# Mutating a minibinder against a CENP-V/GFA domain protein

The target was a CENP-V/GFA domain-containing protein from Pseudomonadota, and the sequence used may represent just one domain of it. The site spanned several strands and their neighbouring loops, mixing hydrophobic side chains with histidines and lysines.

Target sequence: MAMQPYKGSCHCGAIQFSFEAEPFIHGIRCNCSFCAKRGTMMHLVPGAKFDIKAQEGSLGQYQWGAKTAKHYFCRNCGVTTFSEASKWPGQYIVNLGCVDGVDTFALETKVFDGKNLL

Starting minibinder, 69 residues: SNLFPNLPPKIRADFEEHAEKFRDIIRDARRNGQTINEAFKNDPEAKAFAEEQDDEFIMLWYLWLEEQQ

Predicted starting complex, target first:
């Protein structure tokens, strides 16, 4: 399937982002303590055209444990937006719930058992 | 793979490098019907490697490995 443009945002619009990807068939859910509390369906996306436009001060960041992955969220509305693995700067894992035109209830779920595997 | 149809080349190279390093453990786990993660927890070097990675990397790598069977 061909690459297409996507746009996404948090709920209030303070954080907006765009990228190109093939249409999504699957989304990833992880059941570790952090992911369970966020409730997100995730997917890695190509970073070459990933663009972030955020209002000043709106892009919050969280890191936990000994891991260095950066987890971004909107400081205004609280919505989780995307994450960046420290090993690959400029490559993002997006909350598919923030992506326009993606119906996470229609996607097939790939489950990662992070509760037992992390 | 179906989950990663357009895996960026650098990520694929990293995934393949680590898979080659632990090739024998991965092969034996697949033959025994054991998950890769279970096998890694039972091998001190593989366990230490997994514990040093950020959670996003290790999650994506384990998912990718499961699809390479």
């Amino acid at each position: 399937m061909a690459m297409q443009p996507y746009k996404g945002s948090c709920h209030c619009g303070a954080i907006q982002f765009s990228f190109e990807a093939e249409p999504f068939i699957h989304g990833i859910r992880c059941n570790c303590s952090f992911c369970a509390k966020r409730g997100t369906m995730m997917h890695l996306v190509p970073g070459a055209k990933f663009d972030i436009k955020a209002q000043e001060g709106s892009l919050g960041q969280y890191q936990w444990g000994a891991k260095t992955a950066k987890h971004y969220f909107c400081r205004n509305c609280g919505v989780t937006t995307f994450s960046e693995a420290s090993k690959w700067p400029g490559q993002y894992i997006v909350n598919l719930g923030c992506v326009d035109g993606v119906d996470t209830f229609a996607l097939e779920t790939k489950v990662f058992d992070g509760k037992n595997l992390l | 793979s179906n989950l990663f149809p357009n895996l960026p080349p650098k990520i694929r190279a990293d995934f393949e490098e680590h898979a080659e390093k632990f090739r024998d453990i991965i092969r034996d786990a697949r033959r025994n019907g054991q998950t890769i993660n279970e096998a890694f927890k039972n091998d001190p070097e593989a366990k230490a490697f997994a514990e040093e990675q950020d959670d996003e990397f290790i999650m994506l790598w384990y998912l990718w490995l499961e699809e390479q069977q």

All structures and effects on binding described here came from structure prediction, not from laboratory measurement.

In the starting model, the binder's N-terminal loop lay against target H43 and L44, helix 1 met target W88, and helix 2 reached target L117. Helix 4 ran across the strands, touching target H71, I93, M42, I28 and F112. A script chose the mutations, and each candidate was compared with its parent, the best design up to that point.

## L to F at position 7, N to V at 37, E to T at 56

Binder L7, in the N-terminal loop, grazed target L44, while N37 in helix 2 hydrogen-bonded to the backbone of target L117. E56 in helix 4 lay against target A69, H71, A85 and I93. Per the model, binding after these three mutations moved downward, and the parent was kept.

F7 settled against target L44, but V37 lost the hydrogen bond and T56 reached only target A85. The shorter, branched side chains may have cost more than the ring added, though their effects could not be separated.

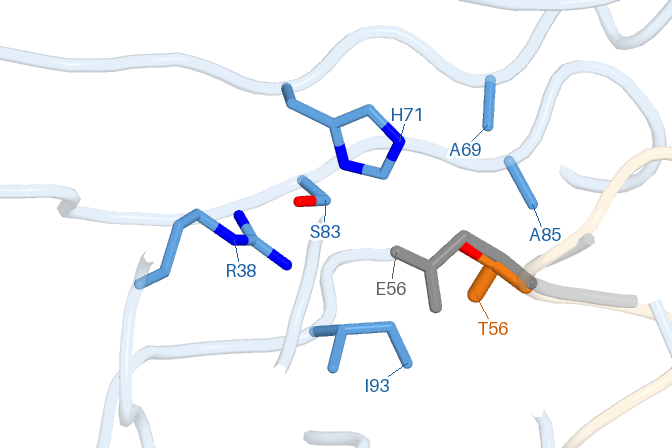
E to T at position 56, with the old side chain gray, the new one orange, and target residues including H71, A85 and I93 blue. The close-ups each come from a single predicted structure, whose polar contacts are dashed; the description keeps to bonds found in a majority of the models.

## M to A at position 59

Binder M59, in helix 4, rested on target M42 and F112. With alanine there, the candidate was predicted to bind about as tightly as the parent, which stayed in place.

A59 still touched target F112 but no longer reached M42, suggesting that methionine's full length was dispensable.

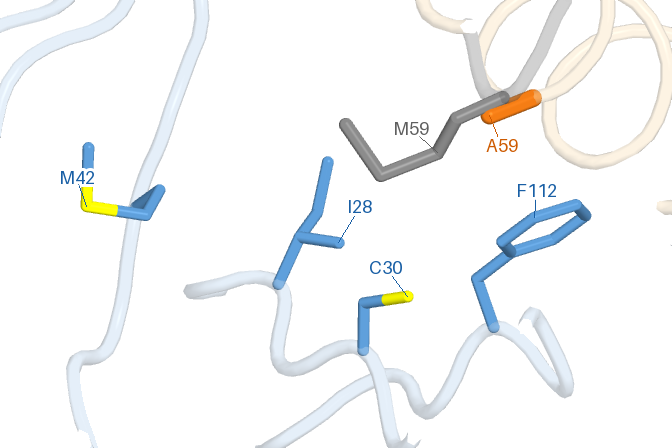
M to A at position 59, with target I28, C30, M42 and F112.

## F to G at position 57, W to F at 61

In helix 4, F57 leaned on target K87 and W88, whereas W61 had no persistent partner on the target. This candidate's computed binding outperformed the parent's, and both mutations were carried forward.

Neither new residue held a contact with the target. The N-terminal loop shifted its contacts, with binder F4 picking up target I28 and H43, but others were lost, and the interface offered no clear explanation for the gain.

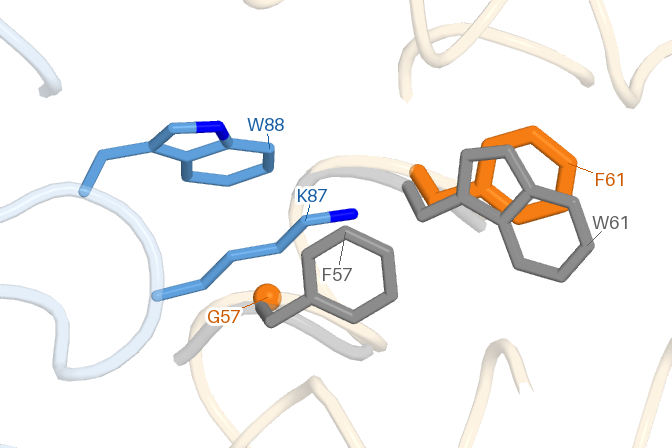
F to G at position 57 and W to F at 61, with target K87 and W88.

## A to R at position 50, D to E at 55, G to F at 57

Binder A50, in helix 3, only brushed target K67. In helix 4, D55 touched target L118 and G57 made no lasting contact. The predicted strength of binding grew, and this candidate became the parent.

R50 hydrogen-bonded to the backbone of target L117. E55 kept target L118 and hydrogen-bonded to W64 and H71, plausibly helped by its extra methylene. The restored F57 again covered target K87 and W88. Any of the three could have contributed.

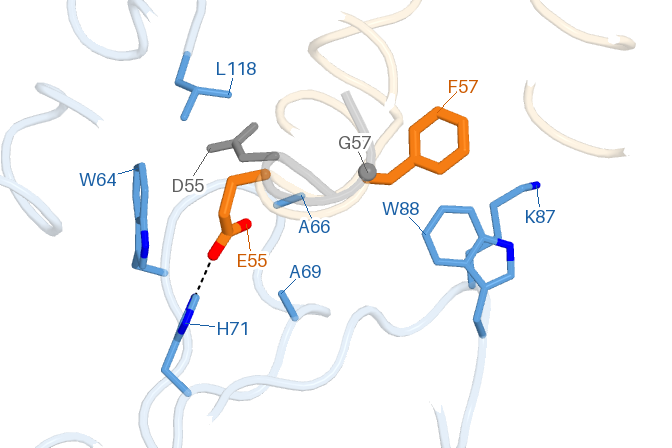
D to E at position 55 and G to F at 57, with target residues including W64, H71, K87 and W88.

## S to N at position 1, Q to M at 53, E to K at 55

Binder S1 hydrogen-bonded to target H26, loop residue Q53 skimmed target A66, and E55 bonded to target W64 and H71. Judging by the prediction, these mutations probably impaired binding, and they were dropped.

N1 disengaged, M53 met target K87, and K55 lay against target C32, W64 and L118 without glutamate's hydrogen bonds. A charged lysine cannot accept such bonds and may be unwelcome near target K67, although the lost N-terminal contact could also have mattered.

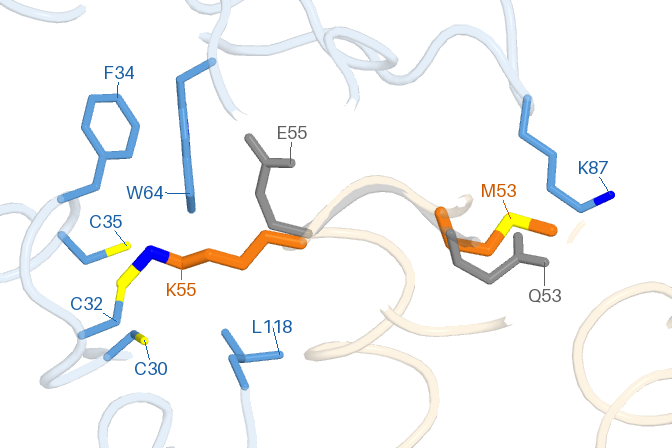
E to K at position 55 and Q to M at 53, with target residues including C32, W64, K87 and L118.

## Q to V at position 53

Binder Q53, in the loop before helix 4, made only glancing contact with target A66. In a word, the predicted effect of valine was neutral, so the parent stood.

V53 found no stable partner and the other contacts held, as one might expect at the edge of an interface.

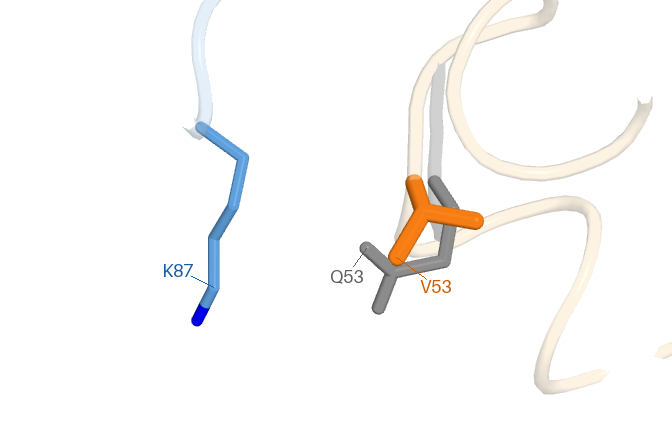
Q to V at position 53, with target K87.

## F to P at position 4, E to A at 56

Binder F4 sat on target L44. E56 lay against target A69 and I93 and, in this parent, hydrogen-bonded to H71 and S83. The candidate's modelled binding fell far short of the parent's, and it was discarded.

P4 lost hold of the target, and neighbouring binder L3 lost its backbone hydrogen bond to target H43. A56 touched only target A85. Proline may have distorted the loop while alanine removed a polar anchor, weakening two separate patches at once.

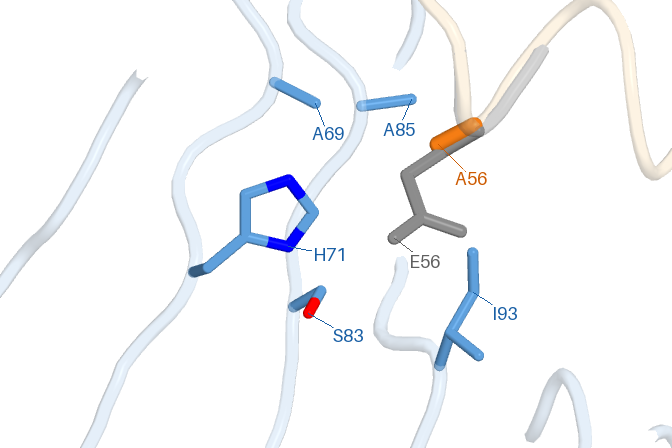
E to A at position 56, with target A69, H71, S83, A85 and I93.

## N to Q at position 37

In this parent, binder N37 simply rested against target L117. Per the model, binding moved upward with glutamine, and this candidate became the parent.

Q37 hydrogen-bonded to the backbone of target V111 and D113 and lay against F112 and L117. As the sole mutation, it earned the credit. One additional methylene probably brought the amide within reach of those main-chain groups.

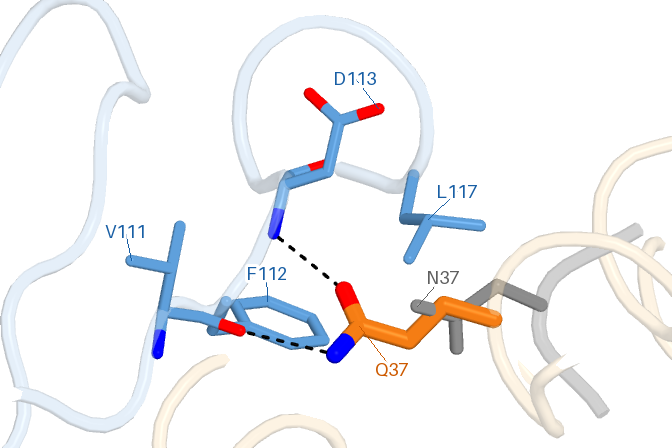
N to Q at position 37, with target V111, F112, D113 and L117.

## L to F at position 7, I to L at 11, L to K at 63

Binder L7 grazed target L44, I11 in helix 1 nestled among target L44, W88 and Q91, and L63 in helix 4 touched target I28. The result was predicted to be a far looser binder than the parent, which was retained.

The model could not place this candidate reliably, so there were no new contacts to read. Putting a charge against hydrophobic target I28 was one plausible cause, and crowding around target L44 another.

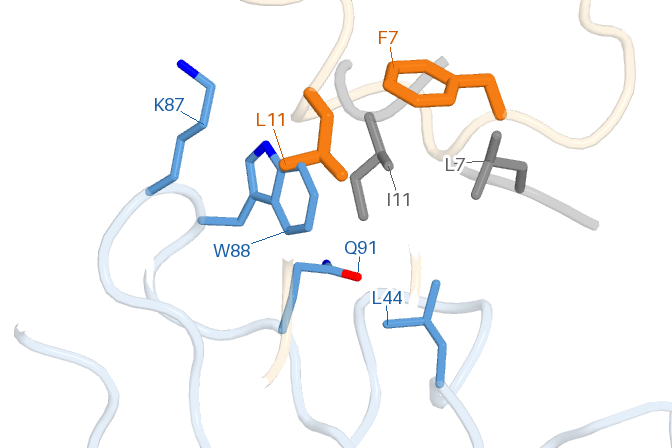
I to L at position 11 and L to F at 7, laid onto the parent's pose, with target L44, K87, W88 and Q91.

## L to E at position 3, I to L at 11, Y to L at 62

Binder L3 contacted target I28, H43 and K110, and I11 contacted target L44, W88 and Q91. Y62 in helix 4 lay on target F112 and L117. In computed binding, this candidate underperformed the parent and was set aside.

E3 merely skirted target I25 and H26, L11 kept only target W88, and L62 retained both of tyrosine's partners. Binder F4 also left target L44. The loss probably reflected poorer hydrophobic packing by the N-terminal loop and helix 1.

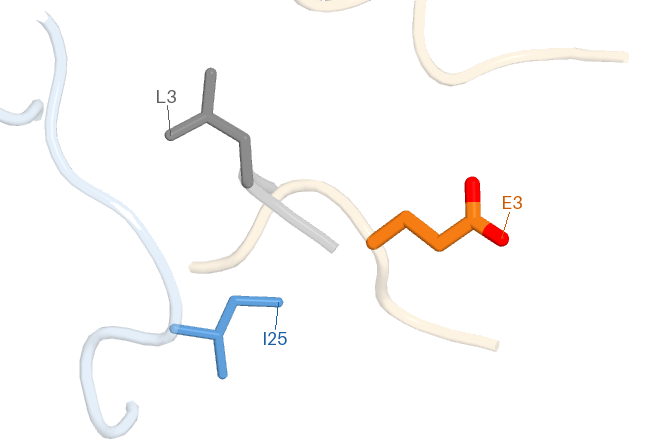
L to E at position 3, with the parent laid onto the new pose and target I25 drawn.

## L to I at position 7

Binder L7 was only just in contact with target L44. With isoleucine, the predicted strength of binding persisted, and the parent was unchanged.

I7 was equally marginal, and binder L3 lost its packing against target H43 at no evident cost. Moving the branch point seemed to matter little in a residue so lightly engaged.

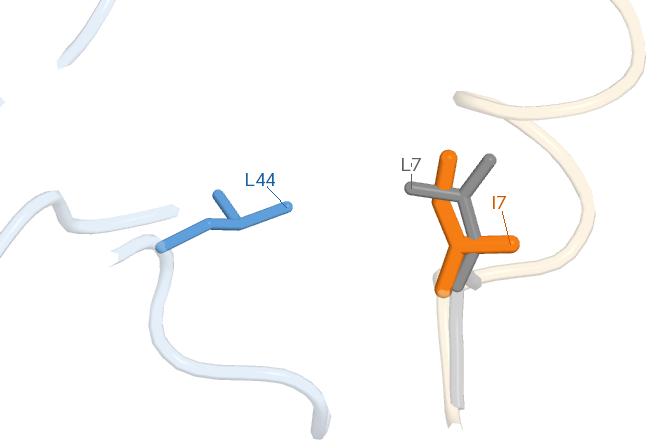
L to I at position 7, with target L44.

## K to F at position 10

Binder K10, in helix 1, lightly touched target W88. By the model's account, phenylalanine probably made no difference to binding, and it was not adopted.

F10 did lie against target W88 and Q91, and binder D14 gained a salt bridge to target K87. Perhaps binder I11, F15 and F57 already covered the tryptophan well enough that another ring added little.

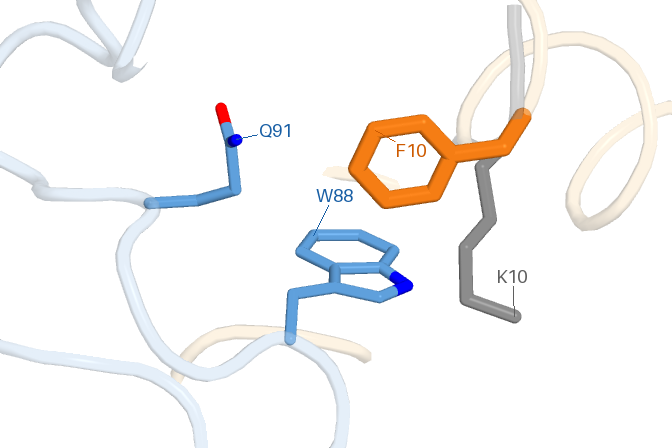
K to F at position 10, with target W88 and Q91.

## E to R at position 56, L to R at 63

Binder E56 hydrogen-bonded to target S83 amid H71, A85 and I93, while L63 touched target I28. Summed up briefly, predicted binding was far worse, and the parent stayed.

No dependable binding arrangement emerged. Arginine may have been too long and wrongly charged for glutamate's niche, and too polar for target I28, but neither mutation was tested alone.

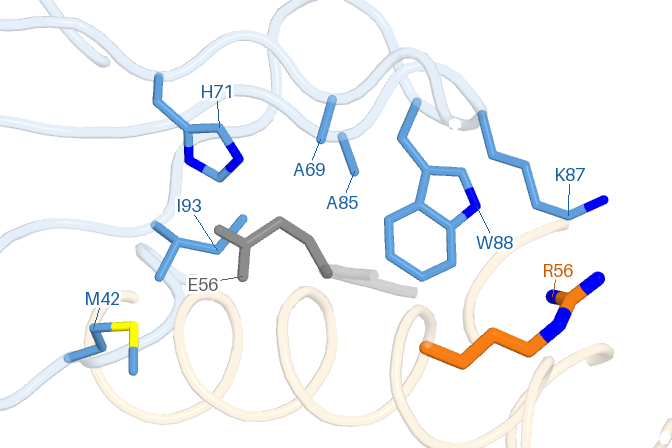
E to R at position 56, laid onto the parent's pose, with target residues including H71, A85, K87 and I93.

## R to A at position 12, E to D at 56

Binder R12, in helix 1, had no regular contact with the target, whereas E56 occupied the niche formed by target H71, S83, A85 and I93. Per the model, binding moved neither up nor down, and the parent was kept.

A12 remained out of contact. D56 gave up target H71 but touched A69, A85 and I93 and preserved the hydrogen bond to S83. This suggested that the carboxylate mattered more than the exact length of the side chain.

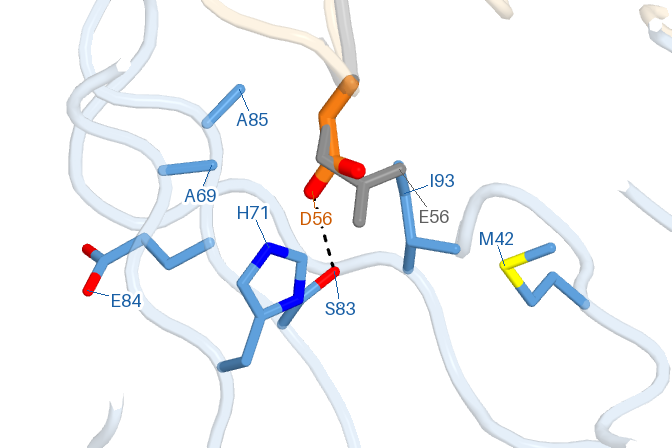
E to D at position 56, with target residues including A69, H71, S83, A85 and I93.

## P to F at position 8, E to W at 55, L to F at 63

Binder loop residue P8 rested on target P46, E55 hydrogen-bonded to target W64 and H71, and L63 met target I28. The resulting candidate was modelled as a looser binder than the parent and went no further.

F8 lost the target. W55 lay against target W64, T68 and L118, trading the side-chain hydrogen bonds for a main-chain bond to K67. F63 spread over target I28, K110, V111 and F112. The lost proline contact or poorly accommodated bulk could have outweighed that broader packing.

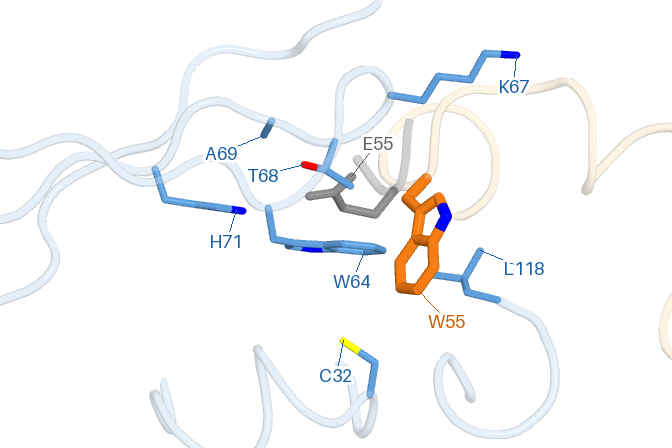
E to W at position 55, with target residues including W64, K67, T68, H71 and L118.

## D to A at position 14

Binder D14, in helix 1, touched target K87 and hydrogen-bonded to W88. The alanine candidate's predicted binding paralleled that of the parent, which it did not replace.

A14 scarcely reached either residue. The hydrogen bond was apparently worth little, as often happens when water can substitute for the missing partner.

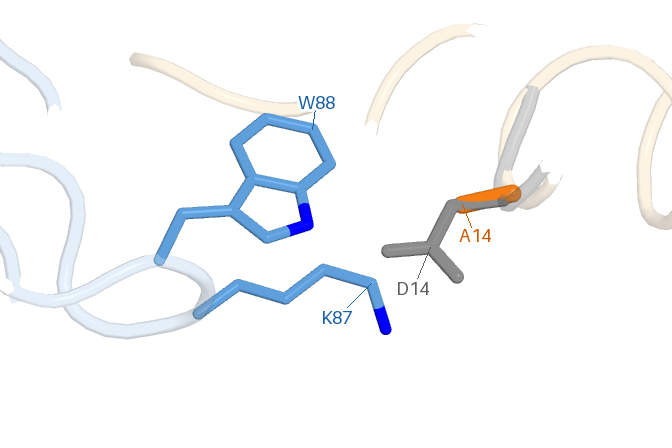
D to A at position 14, with target K87 and W88.

## Q to F at position 37, Y to W at 62, L to F at 63

Binder Q37 bonded to the backbone of target V111 and D113, Y62 covered target F112 and L117, and L63 touched target I28. The computed strength of binding shrank sharply, so the parent remained.

F37 touched target D113 and L117 but could not make glutamine's hydrogen bonds. W62 kept tyrosine's partners, and F63 again extended to target K110, V111 and F112, while binder I58 lost target F112. Removing the amide and crowding three large rings together were both likely contributors.

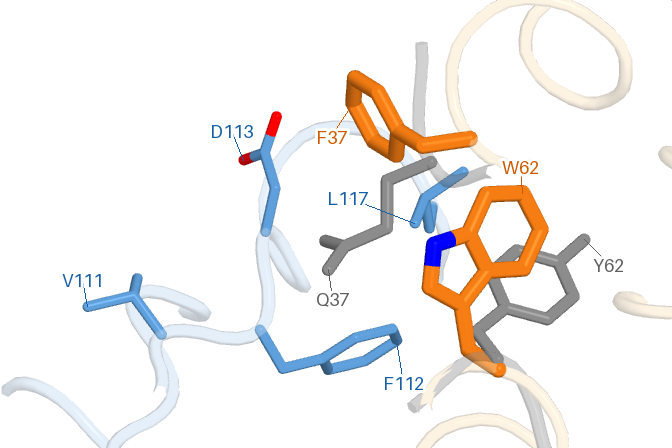
Q to F at position 37 and Y to W at 62, with target V111, F112, D113 and L117.

## Q to L at position 53, E to V at 55

Binder Q53 brushed target K67, and E55 hydrogen-bonded to target W64 and H71 while touching A69 and L118. According to the prediction, the pair probably made no difference to binding, and the parent was retained.

L53 stayed peripheral. V55 lay against target W64, T68 and L118 and formed a main-chain hydrogen bond with K67, which binder E52 and D54 also engaged. These contacts may have offset the loss of glutamate's bonds, although a similar arrangement had not rescued the candidate carrying W55.

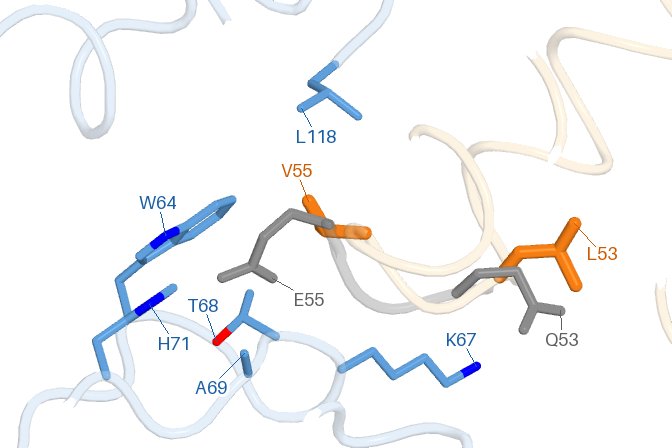
E to V at position 55 and Q to L at 53, with target residues including W64, K67, T68, H71 and L118.

## The final design

The best design overall was the one produced by N to Q at position 37. It also carried A to R at position 50, D to E at 55 and W to F at 61, with position 57 back at phenylalanine. It was predicted to bind far better than the starting design, and its interface was modelled with confidence.

Final sequence: SNLFPNLPPKIRADFEEHAEKFRDIIRDARRNGQTIQEAFKNDPEAKAFREEQDEEFIMLFYLWLEEQQ

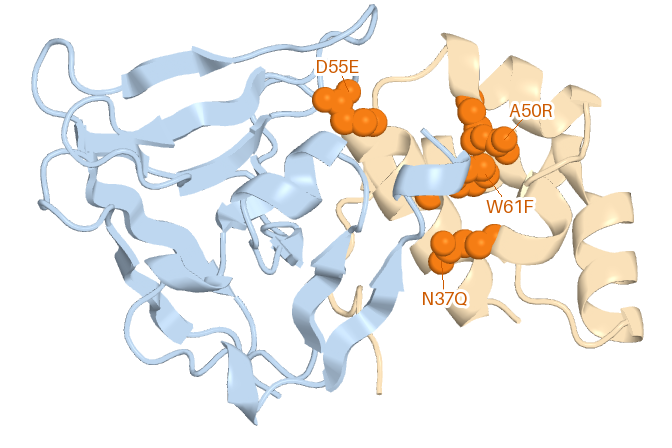
The whole final complex, with the target pale blue, the binder pale orange, and side chains that differ from the start as orange spheres.

## What this target wants from a binder

The predictions favored a hydrophobic face with a few well-placed polar groups. Binder L3, F4 and I11 together covered target I28, L44 and W88, while F57, I58, M59, L60, Y62 and L63 in helix 4 spanned target W88, I93, I28 and F112. Not all needed bulk: alanine was tolerated at position 59, and glycine at 57 appeared in an improved candidate.

The clearest preference was for glutamine at position 37, reaching the backbone of target V111 and D113. Evidence from combined mutations also favored an acidic residue of either length at 56, facing target S83. Arginine at 50 and glutamate at 55 belonged to a favorable combination, though valine at 55 served about as well alongside leucine at 53. Positions 10, 14 and 53 tolerated the single mutations tried.

The predictions disfavored candidates with a charge at 3 or 63, proline at 4, no carboxylate at 56, lysine or tryptophan at 55, or several large rings around target F112. Each of those warnings rested on mutations made in combination. Extra contacts alone did not reliably improve predicted binding.